# Side-chain replacements in a nanobody against a Clostridium DUF4280 protein

The starting design was a 123-residue nanobody (VHH) that laid its CDR3 along the N-terminal strand of a DUF4280 domain-containing protein from Clostridium. Structures and binding effects throughout are computed rather than measured.

Target: MSSDVSYVARGAKMQCSKGSNKELKINLPASHGAYAQGKALMVETDNVVEANITSFGLCEGEKCCPIILGKWTKCEYDTLINGVPALTTDSELICAKGGRITFVTDGQNE

Starting design: QVQLVESGGGLVQAGGSLRLSCAASGSLADFNSQGWYRQAPGKERELVAAIYGGIIEKYADSVKGRFTISRDNAKNTVYLQMNSLKPEDTAVYYCNFSRKFTTGGKLKVRRYWGKGTPVTVSS

Backbone model:
Amino acid sequence: MSSDVSYVARGAKMQCSKGSNKELKINLPASHGAYAQGKALMVETDNVVEANITSFGLCEGEKCCPIILGKWTKCEYDTLINGVPALTTDSELICAKGGRITFVTDGQNE
Amino acid sequence: QVQLVESGGGLVQAGGSLRLSCAASGSLADFNSQGWYRQAPGKERELVAAIYGGIIEKYADSVKGRFTISRDNAKNTVYLQMNSLKPEDTAVYYCNFSRKFTTGGKLKVRRYWGKGTPVTVSS
């Protein structure tokens, strides 16, 4: 049995299970130096509010202010960018308010 | 098509040992990584051990010093030697291989999984 995932690049769209904005683009202020199709690749420590992740709009009726619990999981652990695993379209991040953050697009062809 | 077949799982008492095997239908050299994951009931699948590029070994913190990953290129087989087993090691253990490729202009990873082999460690 096999499955395919894409590496995640800057500008990939995210959603939060509790957020109203289902197409939040992940941001990367300074590239880590690895690229797919000219787009900067994201890594498991790209979990910083205001730098990488801003707001999913409304979180159950209130302004979404994410509180991130830990690093991205389900990364590609055999692809290291400066020693840090690369993100894939299966990667997940958890907000302390109960939201599960996942990718909708990979950002590679944008 | 690559097929991965795990064996060696079973019931063992705490403090015991098991060796898991994963036989691949193709050459190990055609892949970027080989490894073992596990999933306990109600938990997320987690990395246990992996070999990257045939030489770099990584282990979950919970198994360091107790588990050893190895491979036999001639037999296209990957092993997980599990020593000093604890009840917390109870899970279904999955063999995993990964390969990078490009299609449609996108860089992707193909992950291959076995069906899993259950390991139960009784206290």
């Amino acid at each position: 049995m096999s499955s395919d995932v894409s590496y995640v690049a800057r500008g990939a769209k995210m959603q939060c299970s509790k957020g109203s904005n289902k197409e939040l683009k992940i941001n990367l202020p300074a590239s880590h130096g690895a690229y797919a199709q000219g787009k900067a690749l994201m890594v498991e420590t790209d979990n910083v509010v205001e730098a990488n992740i801003t707001s999913f709009g409304l979180c159950e009726g209130e302004k979404c202010c994410p509180i991130i619990l830990g690093k991205w999981t389900k990364c590609e652990y055999d692809t290291l960018i400066n020693g840090v695993p690369a993100l894939t379209t299966d990667s997940e991040l958890i907000c302390a308010k109960g939201g599960r953050i996942t990718f909708v697009t990979d950002g590679q062809n944008e | 098509q690559v097929q991965l077949v795990e064996s060696g799982g079973g019931l063992v008492q705490a403090g015991g040992s098991l060796r898991l095997s994963c036989a691949a239908s193709g050459s190990l050299a055609d892949f970027n990584s080989q490894g073992w994951y596990r999933q306990a009931p109600g938990k997320e699948r987690e990395l246990v051990a992996a070999i990257y590029g045939g030489i770099i070994e990584k282990y979950a913190d919970s198994v360091k010093g107790r588990f050893t990953i190895s491979r036999d290129n001639a037999k296209n087989t990957v092993y997980l030697q599990m020593n000093s087993l604890k009840p917390e090691d109870t899970a279904v253990y999955y063999c995993n291989f990964s390969r990078k490729f490009t299609t449609g202009g996108k860089l992707k990873v193909r992950r291959y999984w076995g069906k899993g082999t259950p390991v139960t460690v009784s206290s």

Numbering is sequential along each chain and follows no antibody scheme. Binder Leu107, Val109, Arg111 and Trp113 paired through their backbones with target Tyr7, Val5, Ser3 and Met1, respectively. Nearby, binder Ser33 and Tyr52 met target Asp78, and framework Glu44 formed a salt bridge with target Lys74. Each variant was made from, and compared with, the best design so far, called the reference.

## S98P

Binder Ser98, in CDR3, only grazed target Glu76 and Asp78. Were the binder to take on S98P, the predicted result would be essentially no change in binding. Proline packed on Asp78 while a few contacts elsewhere lapsed, perhaps an even trade. The starting design remained the reference.

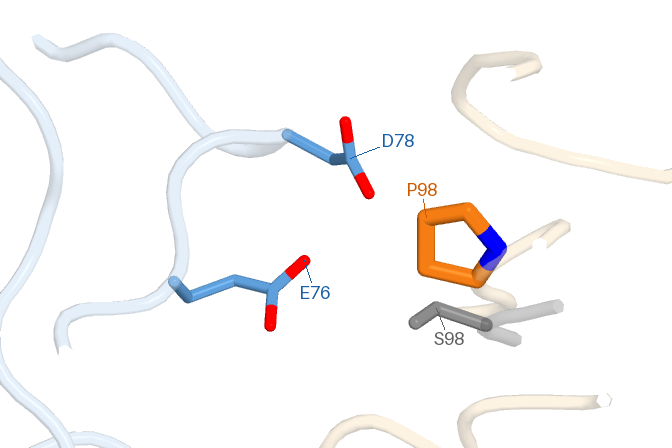
S98P beside target Glu76 and Asp78, with the old side chain gray, the new one orange and target residues blue. Throughout, dashed lines are the polar contacts of just the one model drawn; the text follows the consensus of the predictions, so the two can differ.

## K108W and R110K

In CDR3, Lys108 lay against target Val5 and Ser6, while Arg110 touched Ser2 and formed a salt bridge with Asp4. Modelled binding moved downward after K108W and R110K, and the pair was dropped. No reliable pose emerged, leaving it unclear whether the bulky indole or the lost guanidinium mattered.

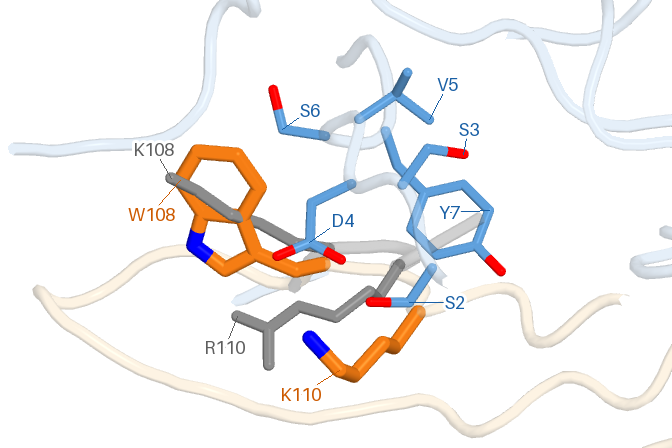
K108W and R110K with target Ser2 through Tyr7.

## L107R, R110T and Y112W

Binder Leu107 rested on target Tyr7, Arg110 paired with Asp4, and Tyr112 touched Ser2. When L107R, R110T and Y112W were introduced, predicted binding was weakened, so the reference stood. The complex could not be placed confidently. Burdening a hydrophobic site with charge and removing a salt bridge were both plausible costs.

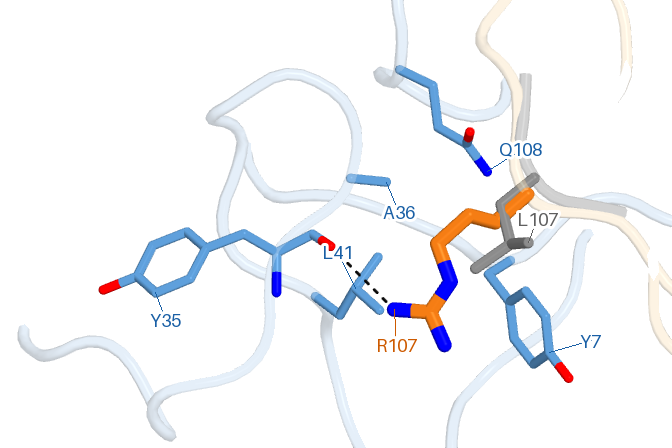
L107R with target Tyr7, Tyr35, Ala36, Leu41 and Gln108.

## R111H

Arg111, in CDR3, formed salt bridges with target Glu76 and Asp90 and hydrogen-bonded to the Cys75 backbone. Once R111H was made, the modelled interaction was strengthened, and this variant became the reference. Histidine gave up those contacts but kept the backbone pairing with Ser3 and hydrogen-bonded to Glu76. Binder Ser98 and Trp113 gained hydrogen bonds to target Asp78 and Ser3. The compact ring may have let the strand settle better than arginine did.

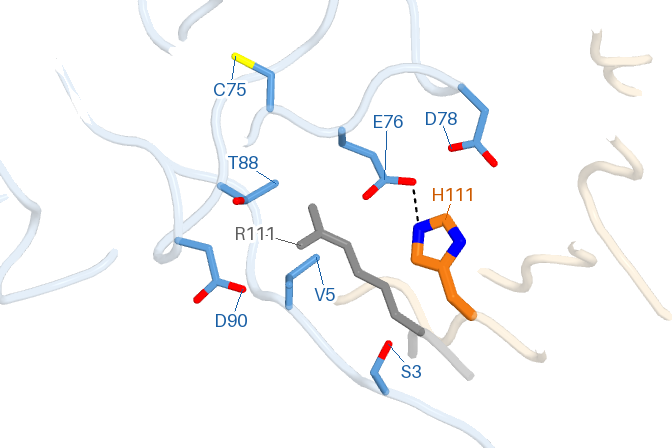
R111H with target Ser3, Val5, Glu76 and Asp90 among the residues drawn.

## K58R, K106Y and V109I

Lys58, in CDR2, had no lasting target contact. In CDR3, Lys106 formed a salt bridge with target Asp106, and Val109 packed on Tyr7 and Glu76. With K58R, K106Y and V109I, the binder was predicted to grip better, and all three were carried forward.

Arg58 reached target Tyr77, Tyr106 spread over Gln37, Gln108 and Asn109, and the extra carbon of Ile109 added packing on Val5. Binder Lys100 also gained a salt bridge to Asp78. Broader packing probably outweighed the lost Asp106 pairing, though no single replacement could be credited.

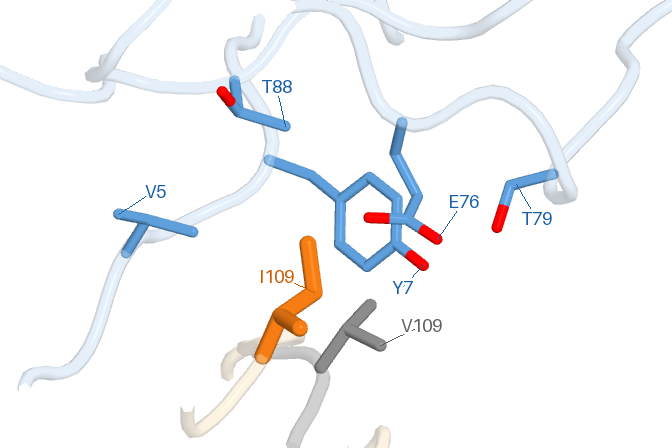
V109I with target Val5, Tyr7, Glu76, Thr79 and Thr88.

## N32D and E57T

Asn32, in CDR1, brushed target Asp78, and Glu57, in CDR2, made no steady contact. N32D and E57T together helped computed binding and entered the reference. Asp32 still only skimmed Asp78 and Thr57 stayed clear, so the contacts did not explain the gain.

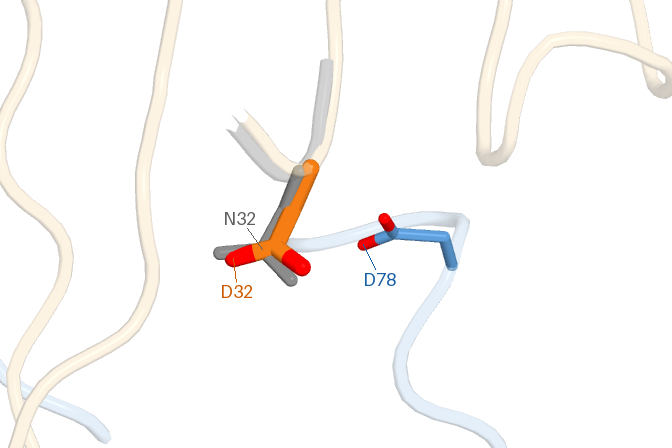
N32D near target Asp78.

## Y52F and I109P

Tyr52, in CDR2, packed on target Tyr77 and Asp78, while Ile109 paired through its backbone with Val5. Adopting Y52F and I109P would bring a large predicted loss of binding, and neither was kept. There was no dependable pose. Proline lacks the backbone NH used in strand pairing, making it the likelier cause, although the missing tyrosine hydroxyl was not tested alone.

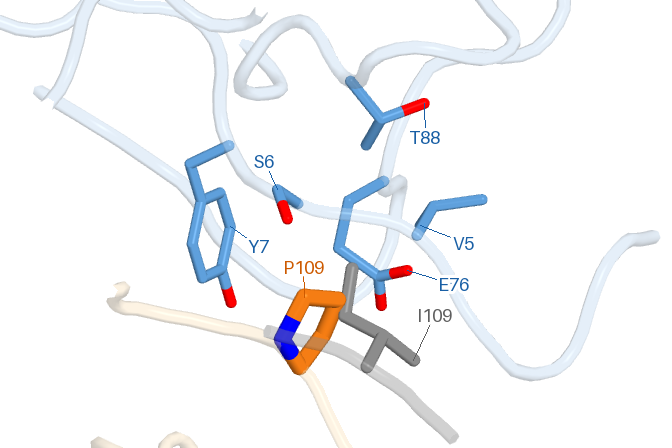
I109P with target Val5, Ser6, Tyr7, Glu76 and Thr88.

## G105D and Y106Q

In CDR3, Gly105 lightly touched target Gln37 and Gln108, and Tyr106 covered both along with Asn109. After G105D and Y106Q, modelled binding fell far below that of the reference, which was retained. Asp105 engaged Gln37 and Gln106 hydrogen-bonded to target Asp106 and Asn109, but binder Leu107 lost its contact with Ala36. New polar contacts apparently could not make up for the ring's packing, glycine's flexibility, or both.

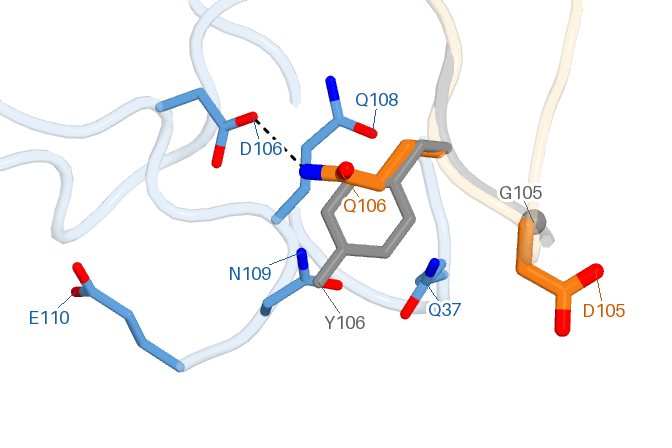
G105D and Y106Q with target Gln37, Asp106, Gln108, Asn109 and Glu110.

## Y106F and L107Q

Binder Tyr106 lay over target Gln37, Gln108 and Asn109, and Leu107 packed on Tyr7 and Ala36. When Y106F and L107Q were introduced, predicted binding was greatly weakened, and both were set aside. The new residues kept the same partners, so the contacts offered little explanation. A polar amide may have suited the Tyr7 and Ala36 surface poorly, or the tyrosine hydroxyl may have mattered.

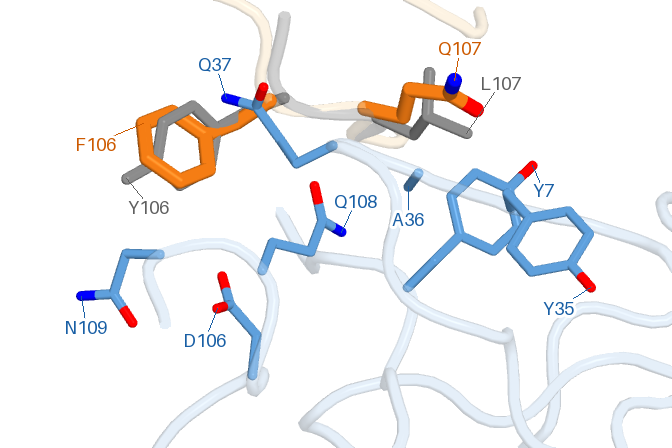
Y106F and L107Q with target residues including Tyr7, Ala36, Gln37 and Gln108.

## K100F and Y106S

Lys100, in CDR3, formed a salt bridge with target Asp78 and hydrogen bonds to its backbone and to Thr79. Tyr106 covered Gln37, Gln108 and Asn109. Once K100F and Y106S were made, the computed interaction was undermined, leaving the reference in place. Phe100 packed on Tyr7 instead, and Ser106 hydrogen-bonded to target Asp106 and Asn109 but packed only on Gln108. Losing either the amine's network or the ring's breadth could have been responsible.

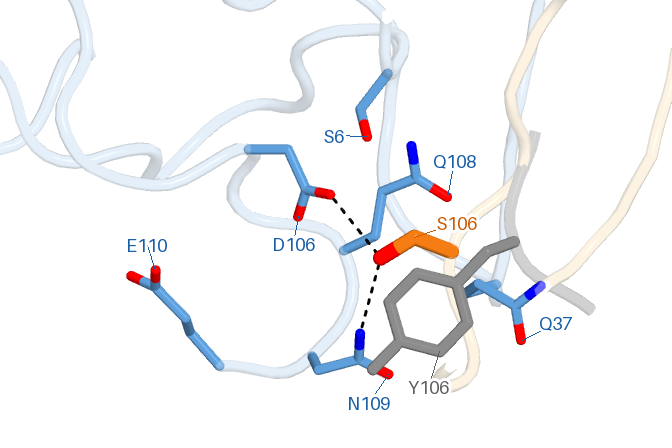
Y106S with target residues including Gln37, Asp106, Gln108 and Asn109.

## R58H and Y112L

Binder Arg58 rested on target Tyr77, and Tyr112 on Ser2. With R58H and Y112L, the binder was expected to grip worse, and the pair was discarded. Leu112 still touched Ser2, but His58 held no steady contact, possibly for lack of reach. Binder Tyr52 also left Tyr77, and Glu44 lost its salt bridge to Lys74.

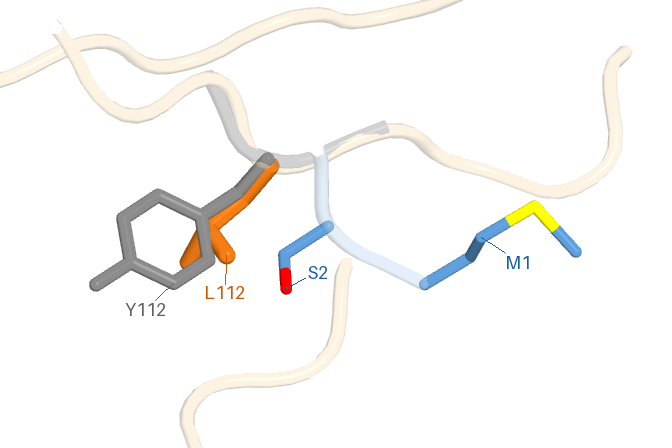
Y112L beside target Met1 and Ser2, with the old binder laid onto the new pose.

## D32M and L107T

Binder Asp32 sat at the fringe of target Asp78, while Leu107 packed on Tyr7 and Ala36. D32M and L107T hurt predicted binding severely and were not retained. No trustworthy pose was found. Threonine, shorter and more polar, may have covered leucine's site poorly, though a role for Met32 could not be excluded.

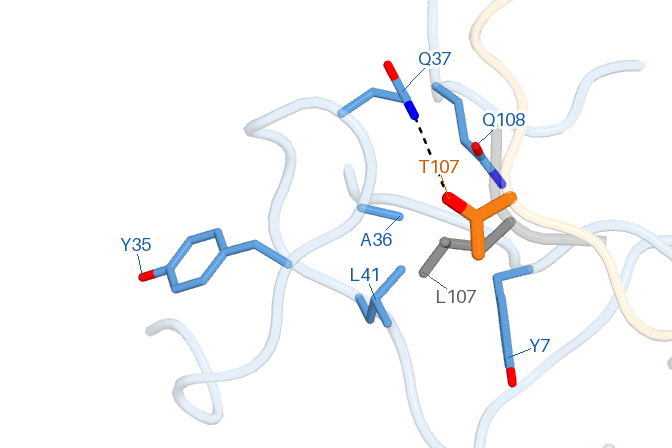
L107T with target residues including Tyr7, Ala36 and Gln108.

## K108R

Binder Lys108 packed on target Ser6. Were it to become arginine, the modelled result would be a loss of binding, so lysine stayed. Arg108 kept the packing and even added a hydrogen bond to Ser6, leaving the decline unexplained by contacts. Tryptophan had also appeared here in a weaker variant, hinting that bulkier end groups fit poorly.

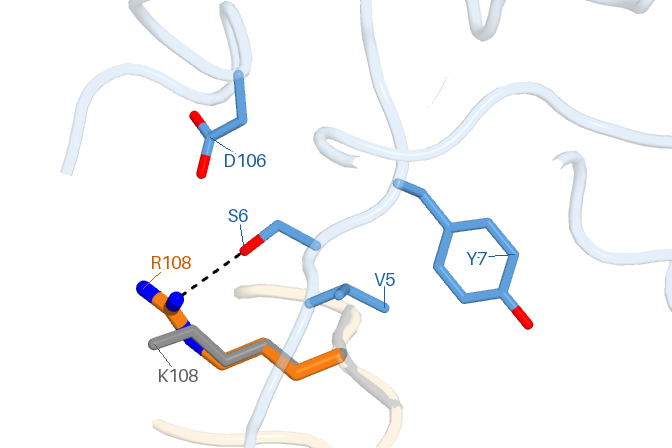
K108R with target Val5, Ser6, Tyr7 and Asp106.

## R99K and F101L

In CDR3, Arg99 had no persistent target contact, and Phe101 touched target Asp4. Computed binding moved upward after R99K and F101L, giving a new reference. Neither new side chain held the target steadily. However, binder Gly105 gained a backbone pairing with Gln37, and Tyr106 gained hydrogen bonds to target Ser6 and Asp106. The benefit was probably indirect, through a better-seated loop.

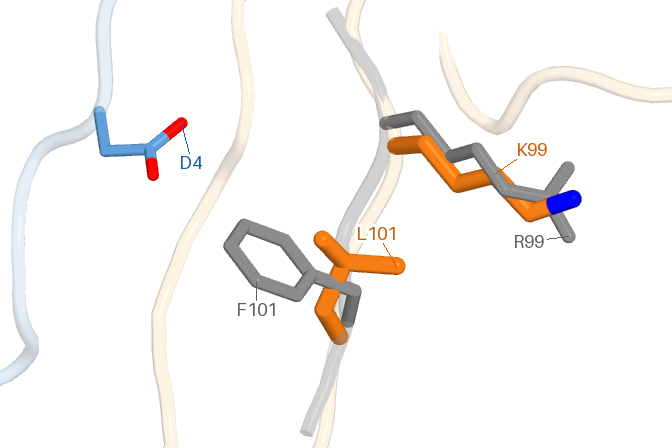
R99K and F101L with target Asp4.

## R58Y and K108P

Binder Arg58 lay on target Tyr77, and Lys108 now formed a salt bridge with Asp4. When R58Y and K108P were introduced, predicted binding was sharply weakened, and the reference held. The pose was too uncertain to interpret. Proline removed a charge and may have distorted the paired strand, but its effect was not separated from that of Tyr58.

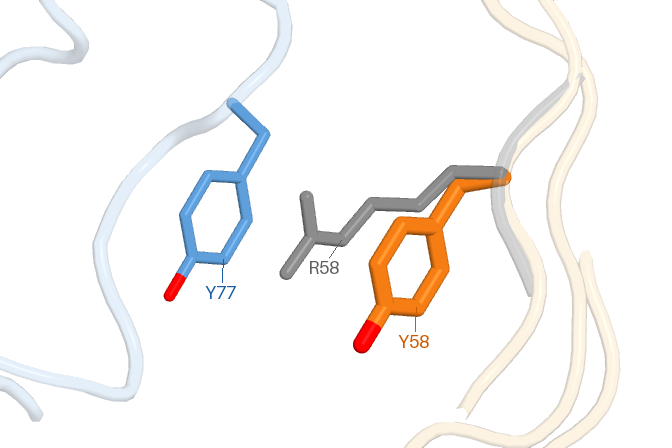
R58Y near target Tyr77, with the variant laid onto the earlier design's pose.

## Y106F and I109K

Binder Tyr106 hydrogen-bonded to target Ser6 and Asp106, and Ile109 packed on Val5, Tyr7 and Glu76. Once Y106F and I109K were made, the modelled interaction was badly undermined, and neither was adopted. Phe106 lost both hydrogen bonds. Lys109 formed salt bridges with Glu76 and Asp78, while binder Lys100 lost its bonds to Asp78 and Thr79. The two lysines may have competed for one acidic patch, compounding the loss of the hydroxyl.

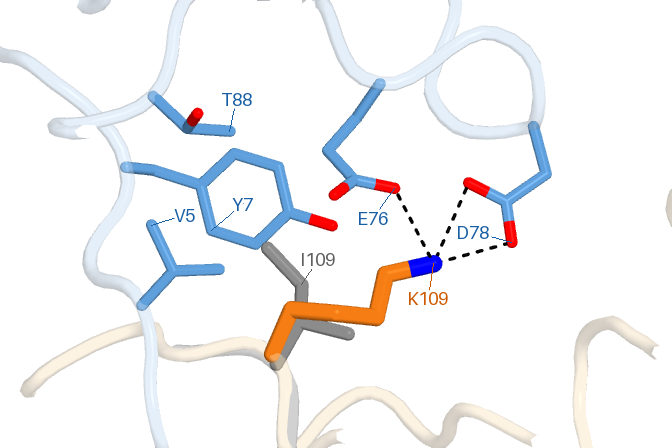
I109K with target Val5, Tyr7, Glu76, Asp78 and Thr88.

## G105H and R110H

Binder Gly105 paired through its backbone with target Gln37, and Arg110 formed a salt bridge with Asp4. With G105H and R110H, the predicted grip was worse, so the reference was unchanged. His105 kept the pairing and added packing, while His110 traded the salt bridge for hydrogen bonds to Ser2 and Asp4. A mostly neutral histidine may have served Asp4 less well, or the loop may have preferred glycine.

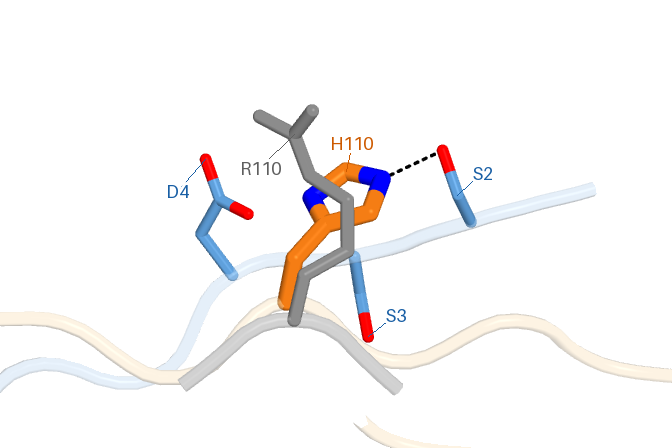
R110H with target Ser2, Ser3 and Asp4.

## The resulting design and what the target favors

The best design carried N32D, E57T, K58R, R99K, F101L, K106Y, V109I and R111H. Its predicted binding was far better than the start's, with moderate confidence in the interface.

Final design: QVQLVESGGGLVQAGGSLRLSCAASGSLADFDSQGWYRQAPGKERELVAAIYGGIITRYADSVKGRFTISRDNAKNTVYLQMNSLKPEDTAVYYCNFSKKLTTGGYLKIRHYWGKGTPVTVSS

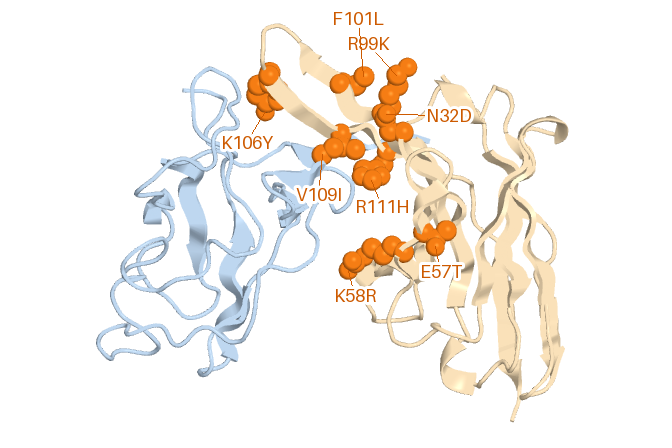
The whole final complex, target pale blue and binder pale orange, with side chains that differ from the start as orange spheres.

The predictions favored a CDR3 strand whose positions 107, 109, 111 and 113 paired with target Tyr7, Val5, Ser3 and Met1. Along it, they favored hydrophobic Leu107 and Ile109 against Tyr7, histidine over arginine at 111, and Lys108 and Arg110 facing Asp4. Beside it, binder Tyr106 offered a ring for target Gln108 and Asn109 and a hydroxyl for Ser6 and Asp106. Binder Lys100 engaged Asp78, Arg58 reached Tyr77, and Gly105 met Gln37.

The predictions argued against proline within the paired strand, polar or charged residues at 107 and 109, bulkier groups at 108, and giving up Tyr106 or Arg110. Most of these preferences rested on combined replacements, since only S98P, R111H and K108R were tested alone. Extra hydrogen bonds or salt bridges did not reliably improve modelled binding, and preserving the strand and its close packing appeared to matter more.